# Design review: a minibinder for a Rhodospirillales nucleotidyl transferase domain protein

The target is a polymerase nucleotidyl transferase domain-containing protein from Rhodospirillales.

Target sequence: MKTVQDILPPDQAAQVVAYKAAVERELPGRVARVVLFGSRARGDATEDSDYDLAVYVRDMGDRLAVGETLSDAAYEYVLRGVFIRAIPFPASELEQEPHSELAENIAHDGVVVQ

Starting binder sequence: MEFEEFLEELVERFLEETGDEDLVEHVVDSAEGKFEEHGPSEELFLKFLEIEFSKYVTIIKELNR

Here is the predicted structure of the unmutated complex.
Amino acid sequence: MKTVQDILPPDQAAQVVAYKAAVERELPGRVARVVLFGSRARGDATEDSDYDLAVYVRDMGDRLAVGETLSDAAYEYVLRGVFIRAIPFPASELEQEPHSELAENIAHDGVVVQ
Amino acid sequence: MEFEEFLEELVERFLEETGDEDLVEHVVDSAEGKFEEHGPSEELFLKFLEIEFSKYVTIIKELNR
């Protein structure tokens, strides 16, 4: 199974792994998986490309409120030029067939953040 | 292009894409709070807002499927 360490430069992979850890601290026990997708996962990113992260959350509740938590954790990374775009998904979607074009793309291109 | 012109265009686009003035206002207010606390450049503020808007547009599209 591919991980971000297999496809990103070490310093970039470390930033994404650190972001996952920060989210896990804010949502203890609620992060089922973090998946990098988009251009950085496909290998066609430029220097200014976002890091598109699908964050699969247990007991989602208010998806917009979880989104705000993900944004709060991302802010310091954006200040350093690590442009994290983290999108919350219900963890139940890990067990379902993709039902949107985005979900299909994540399933096809996605790379696990340890 | 001046910061205020970029901001206005970005906010207008987000409003067109979501149709939700309260969400737009909330996202902008939250970003401004972070900007005041840590004082990044206007360019980084706009980049952060662009990311936030893109994220919420995606969330709304996924909710509508």

All structures and binding outcomes here are computed predictions, not laboratory measurements.

1. With L44->F, E52->A and E62->S in the binder, predicted binding is weaker than for the starting design, which is the reference until a candidate improves on it. All three lie on helix 3. Position 44 moves from target L79 to F83, and alanine cannot keep the hydrogen bond from E52 to target S71. S62 hydrogen-bonds to target R63 but gives up F89, S100 and L102. The lost contacts may explain the decline, though no single mutation can be blamed.

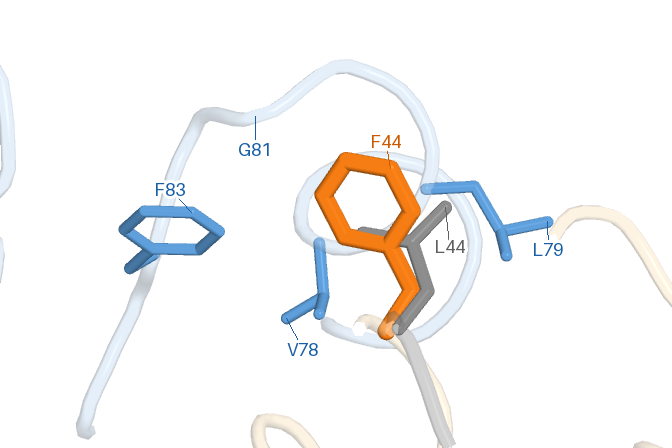
L44->F with target V78, L79, G81 and F83, showing the old side chain in gray, the new one in orange and target residues in blue. In every panel, a dashed line is a polar contact in that particular model; the text follows the consensus of the predictions, so the two can differ.

2. The next candidate, F35->T with K47->L, is predicted to reduce binding. Position 35, on helix 2, only grazes target Y75 before and after. On helix 3, L47 keeps target F83 and adds V78 but forfeits the lysine's salt bridge to target D50. Binder K55 and Y56 also lose contacts, so the added hydrophobic packing seems too little to compensate.

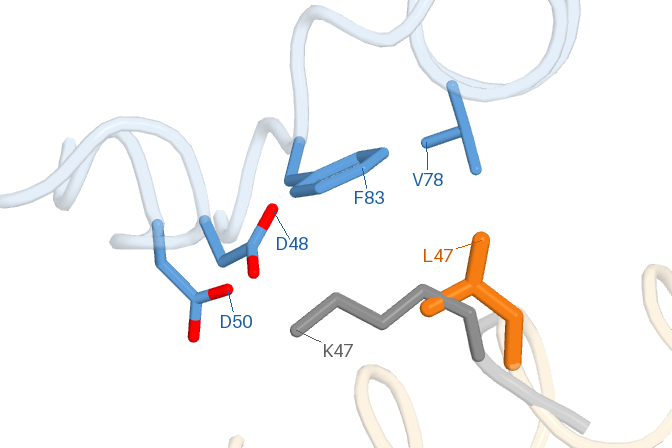
K47->L with target D48, D50, V78 and F83.

3. The candidate carrying L44->F, S54->Q and E62->F is modelled to bind less strongly than the reference. Originally, L44 rests on target L79, while S54 and E62 hydrogen-bond to target R85 and S100. Larger side chains might crowd this face of helix 3, but the candidate cannot be placed reliably enough to tell.

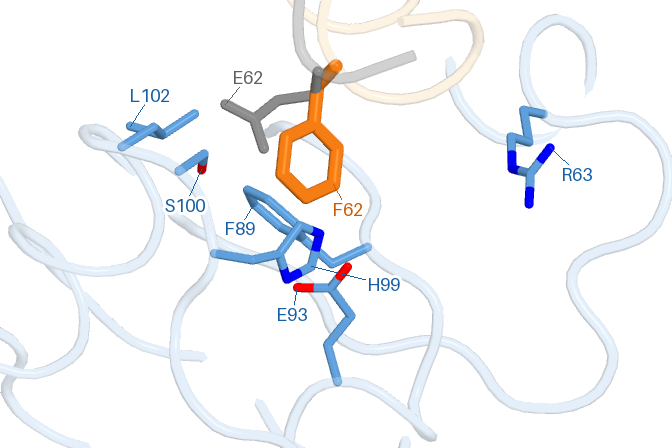
E62->F with target R63, F89, S100 and L102 among its surroundings.

4. The F48->G candidate shows essentially unchanged predicted binding. The helix 3 phenylalanine lies against target Y75 and V78, whereas glycine hardly reaches V78. Binder K55 gains a contact with target G67. The contacts do not explain why losing an aromatic ring costs so little, and the mutation is not kept.

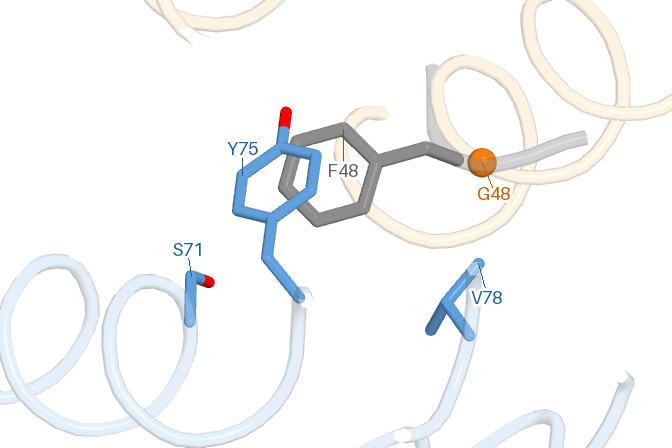
F48->G with target S71, Y75 and V78.

5. As a result of K34->I, L44->E and K55->N, much predicted affinity is lost. In the reference, K34 on helix 2 forms a salt bridge with target D72, L44 covers target L79, and K55 hydrogen-bonds to target S71 and the G67 backbone. The candidate has no dependable bound structure. Removing both lysines while putting a charge beside a hydrophobic residue is a plausible cause.

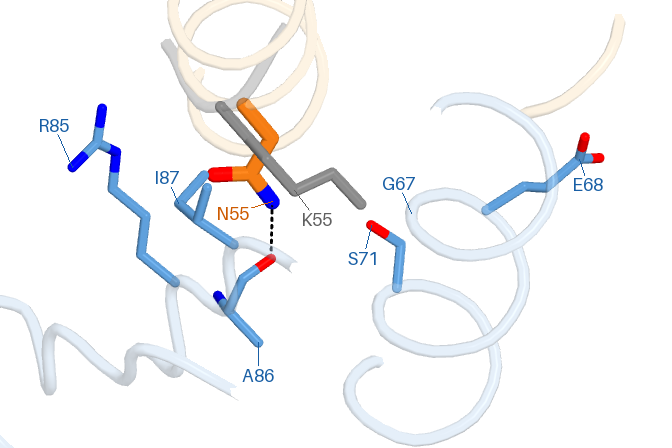
K55->N with target G67, E68, S71, R85, A86 and I87.

6. With S30->E in place, computed binding is about the same as for the reference. This helix 2 serine only brushes target E68, and glutamate finds no lasting partner, so there is probably little to lose. The reference stands.

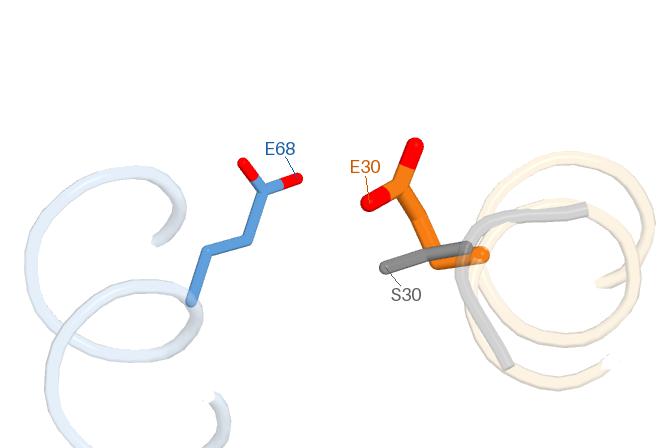
S30->E with target E68.

7. For F48->A with E52->M, the prediction is reduced binding. A48 loses target Y75 and nearly loses V78, while methionine gives up the hydrogen bond to target S71. Since glycine is tolerated at 48, suspicion falls on position 52, although this pair does not isolate it.

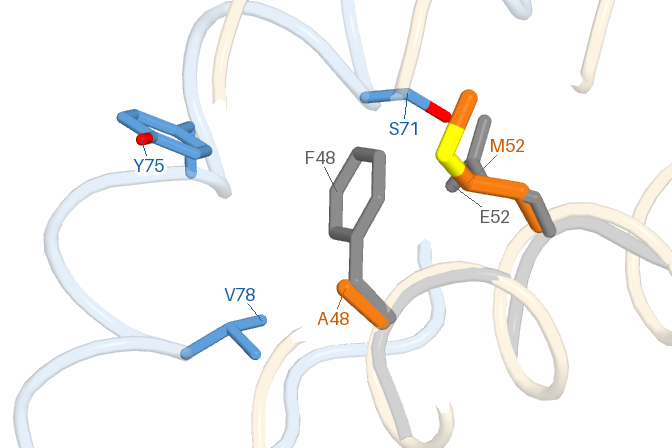
F48->A and E52->M with target S71, Y75 and V78.

8. The H38->Y candidate is predicted to bind far more strongly than the reference, and replaces it. H38, in the loop between helices 2 and 3, sits against target Y75, yet the tyrosine holds no steady contact with the target. Instead, binder K34 gains a salt bridge to target E68 and packing against S71. The benefit may be indirect, through how the loop seats helix 2, but the contacts do not account for its size.

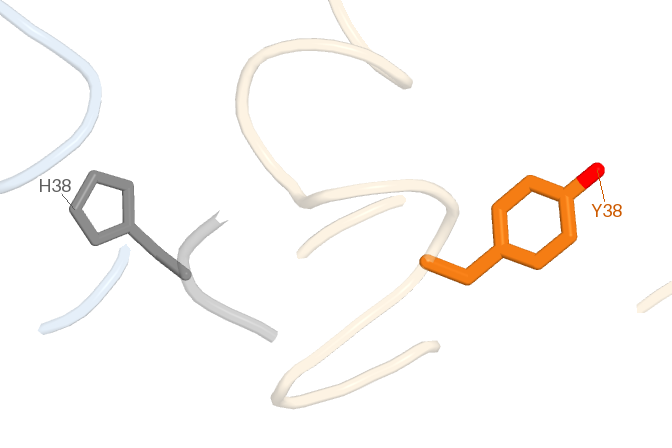
H38->Y, with the old binder laid onto the new pose and no target residue near enough to draw.

9. The L63->A candidate shows about the same modelled binding as the new reference and is not kept. Near the end of helix 3, binder L63 touches target R63, which alanine no longer reaches. Binder R65 gains a salt bridge to target E93. Either the leucine matters little or that gain offsets its loss.

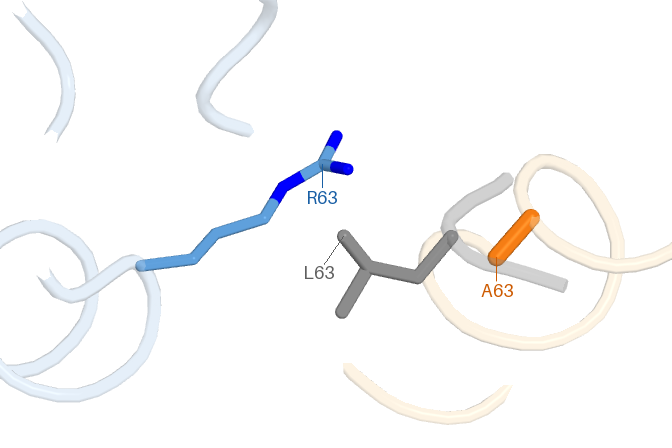
Binder L63->A with target R63.

10. K34->N, S54->D and K55->I together cost predicted affinity. N34 keeps target Y75 but trades salt bridges with E68 and D72 for a hydrogen bond to D72. D54, despite its complementary charge, loses the serine's hydrogen bond to target R85. I55 leans on target R85 and has no polar tip for G67 or S71, and binder E52 also loses its bond to S71. This polar network seems poorly replaced by packing.

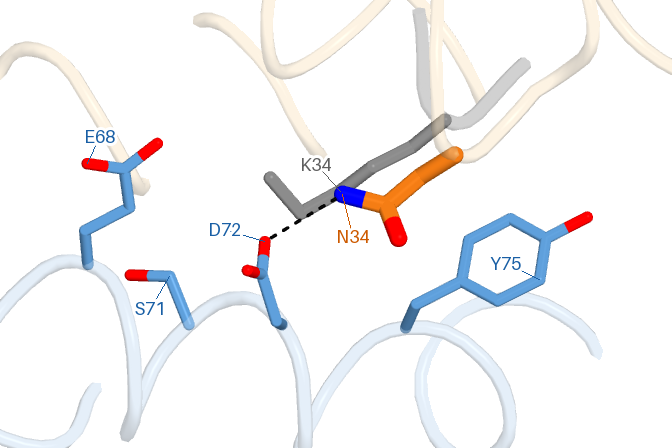
K34->N with target E68, S71, D72 and Y75.

11. With E52->P in place, binding is expected to be far weaker than for the reference. Proline cannot make the glutamate's hydrogen bond to target S71, and no trustworthy pose emerges. Lacking a backbone NH, it probably also distorts the middle of helix 3, which carries most of the interface.

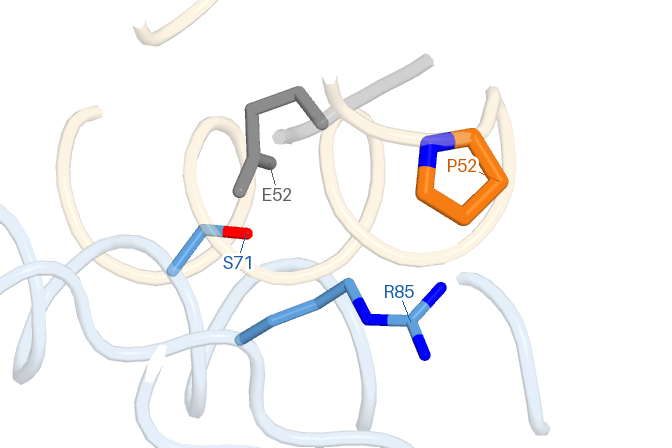
E52->P laid onto the earlier design's pose, with target S71 and R85.

12. At the same position, E52->K is predicted to reduce binding. Lysine forms a salt bridge with target E68 and touches S71 without hydrogen-bonding to it. Meanwhile, binder K34 loses its salt bridges to target E68 and D72. The two lysines may compete for one acidic patch, so a new salt bridge need not be a net gain.

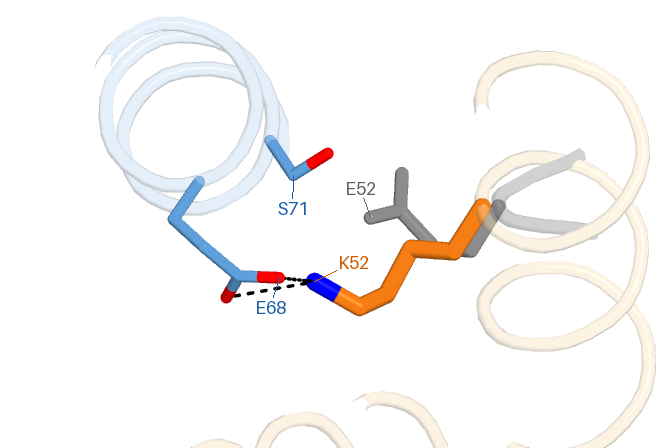
E52->K with target E68 and S71.

13. The candidate with L44->M, I59->F and E62->L is computed to bind less strongly than the reference. M44 spans target L79 and F83, and F59 keeps target P88 while exchanging R63 for L64 and I87. L62 meets target F89 but loses L102 and the hydrogen bond to S100. Broader hydrophobic contact apparently does not repay the losses, though the mutations are not separated.

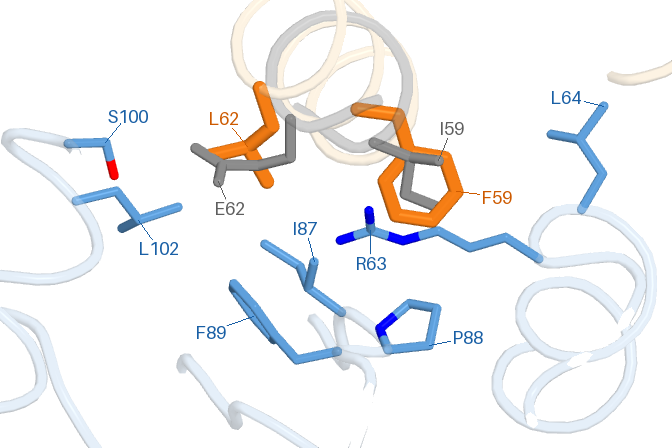
I59->F and E62->L with target R63, L64, I87, P88, F89, S100 and L102.

14. The F48->I candidate shows poorer predicted binding. Isoleucine keeps target V78 but loses Y75, and binder S30 and K34 let go of target E68. Losing the ring is an incomplete explanation, since glycine is tolerated in the starting design. The β-branched side chain may fit the helix badly, or the ring may matter more once Y38 is present.

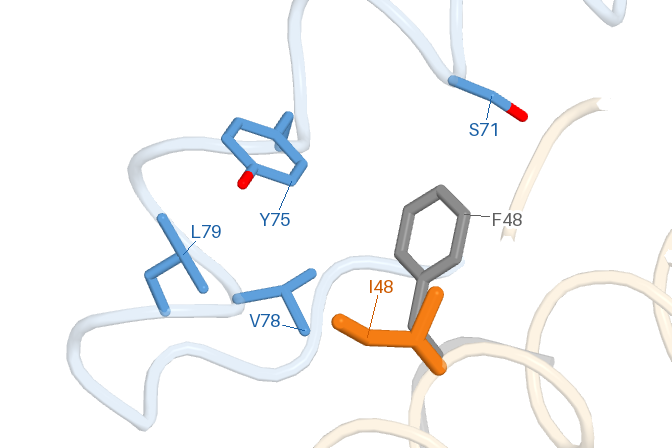
F48->I with target S71, Y75, V78 and L79.

15. As a result of F35->R, modelled affinity falls sharply. In this reference, F35 nestles against target Y75 and L79. Arginine makes no stable contact, the binder shifts, and its S30 and K34 lose target E68. A charged side chain probably suits this hydrophobic patch poorly.

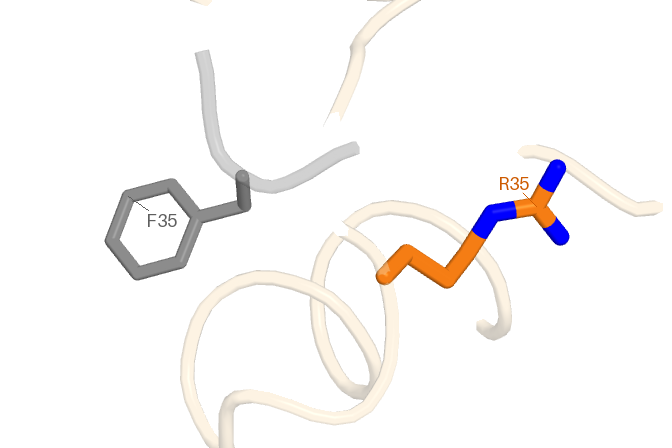
F35->R, with the old binder laid onto the new pose and no target residue within drawing range.

16. With K55->Q and L63->M in place, predicted binding is stronger, and this candidate becomes the reference. Q55 gives up target S71 but hydrogen-bonds to the backbones of both G67 and A86, a role suited to an amide that can donate and accept. M63 keeps target R63 and adds L64, which binder I59 now also touches. Either mutation could be responsible. The gain comes even though binder S30 and K34 lose target E68 and binder E52 sits near the like-charged target D72.

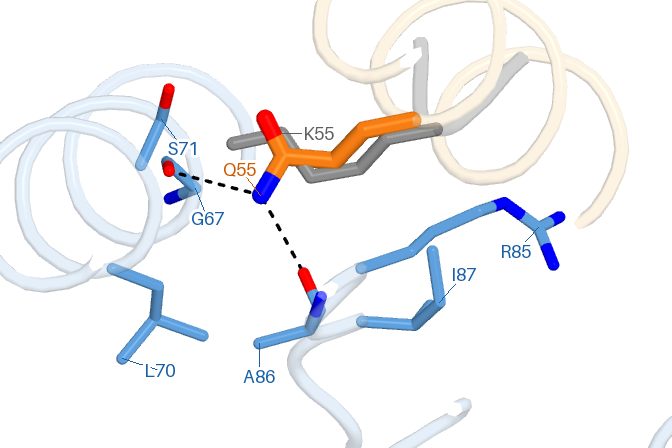
K55->Q with target G67, L70, S71, R85, A86 and I87.

17. For S30->R, K47->Q and R65->Q, the prediction is enhanced binding, and all three are carried forward. Where serine barely reaches target E68, R30 lies along it and forms a salt bridge with D72. Q47 keeps target F83 without the salt bridge to D50, and the terminal Q65 settles against target S100. Binder Y56 gains a hydrogen bond to target E68, and binder E52 is no longer close to target D72. A long cation at this acidic patch is an appealing explanation, but R30 is not tested alone.

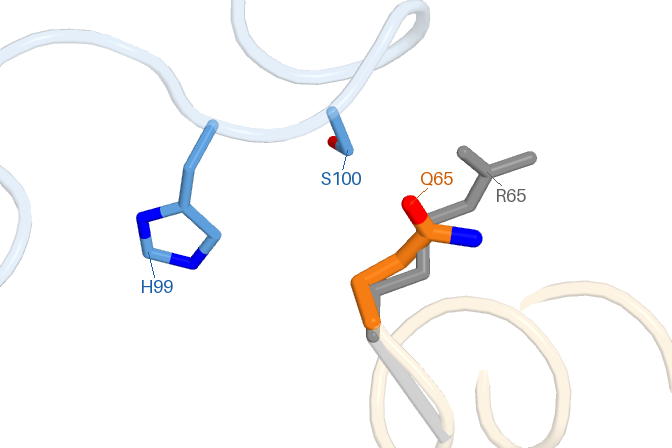
R65->Q with target H99 and S100.

18. The candidate with L23->V and I51->T is expected to bind less strongly than the reference. Position 23, on helix 2, has no persistent target contact either way. On helix 3, T51 keeps target R85 and hydrogen-bonds to D50 but leaves F83, while binder F35 and L44 both lose target L79. A loosened hydrophobic patch is a likely cause, though an effect of V23 on the fold cannot be excluded.

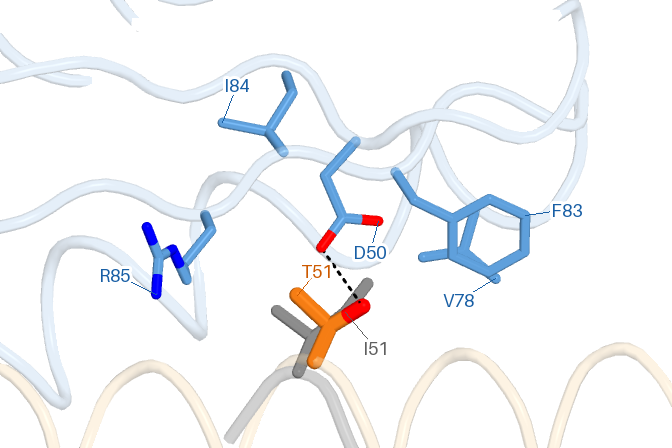
I51->T with target D50, V78, F83, I84 and R85.

The best design overall is candidate 17, which carries S30->R, H38->Y, K47->Q, K55->Q, L63->M and R65->Q. It is predicted to bind far better than the start, with a confidently modelled interface.

Final binder sequence: MEFEEFLEELVERFLEETGDEDLVEHVVDRAEGKFEEYGPSEELFLQFLEIEFSQYVTIIKEMNQ

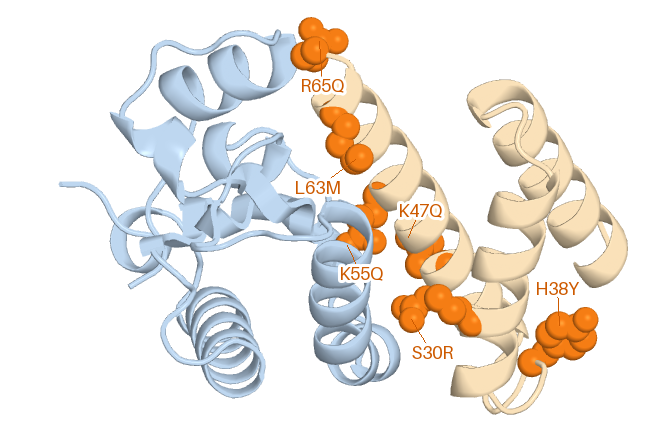
The final complex, with the target in pale blue, the binder in pale orange and side chains that differ from the start as orange spheres.

The predictions favor a binder that meets the target's acidic E68 and D72 from helix 2, with a hydrogen-bonding H26 and long cations at 30 and 34. The target's Y75, V78, L79 and F83 suit hydrophobic partners, here F35, P40, L44, F48 and I51. Tyrosine at binder position 38 gives the only large gain, despite lacking a steady contact of its own.

Along helix 3, the predictions favor hydrogen-bonding side chains: E52 for target S71, S54 and T58 for target R85, Q55 for the backbone of target G67 and A86, Y56 for target E68, and E62 for target S100. Binder I59 and M63 add nonpolar packing around target R63.

The single mutations to avoid are proline or lysine at 52, arginine at 35 and isoleucine at 48. With less certainty, because they appear only in combinations, the predictions also disfavor threonine at 51, removing the charge at 34, and exchanging the polar side chains at 52, 55 or 62 for hydrophobic ones.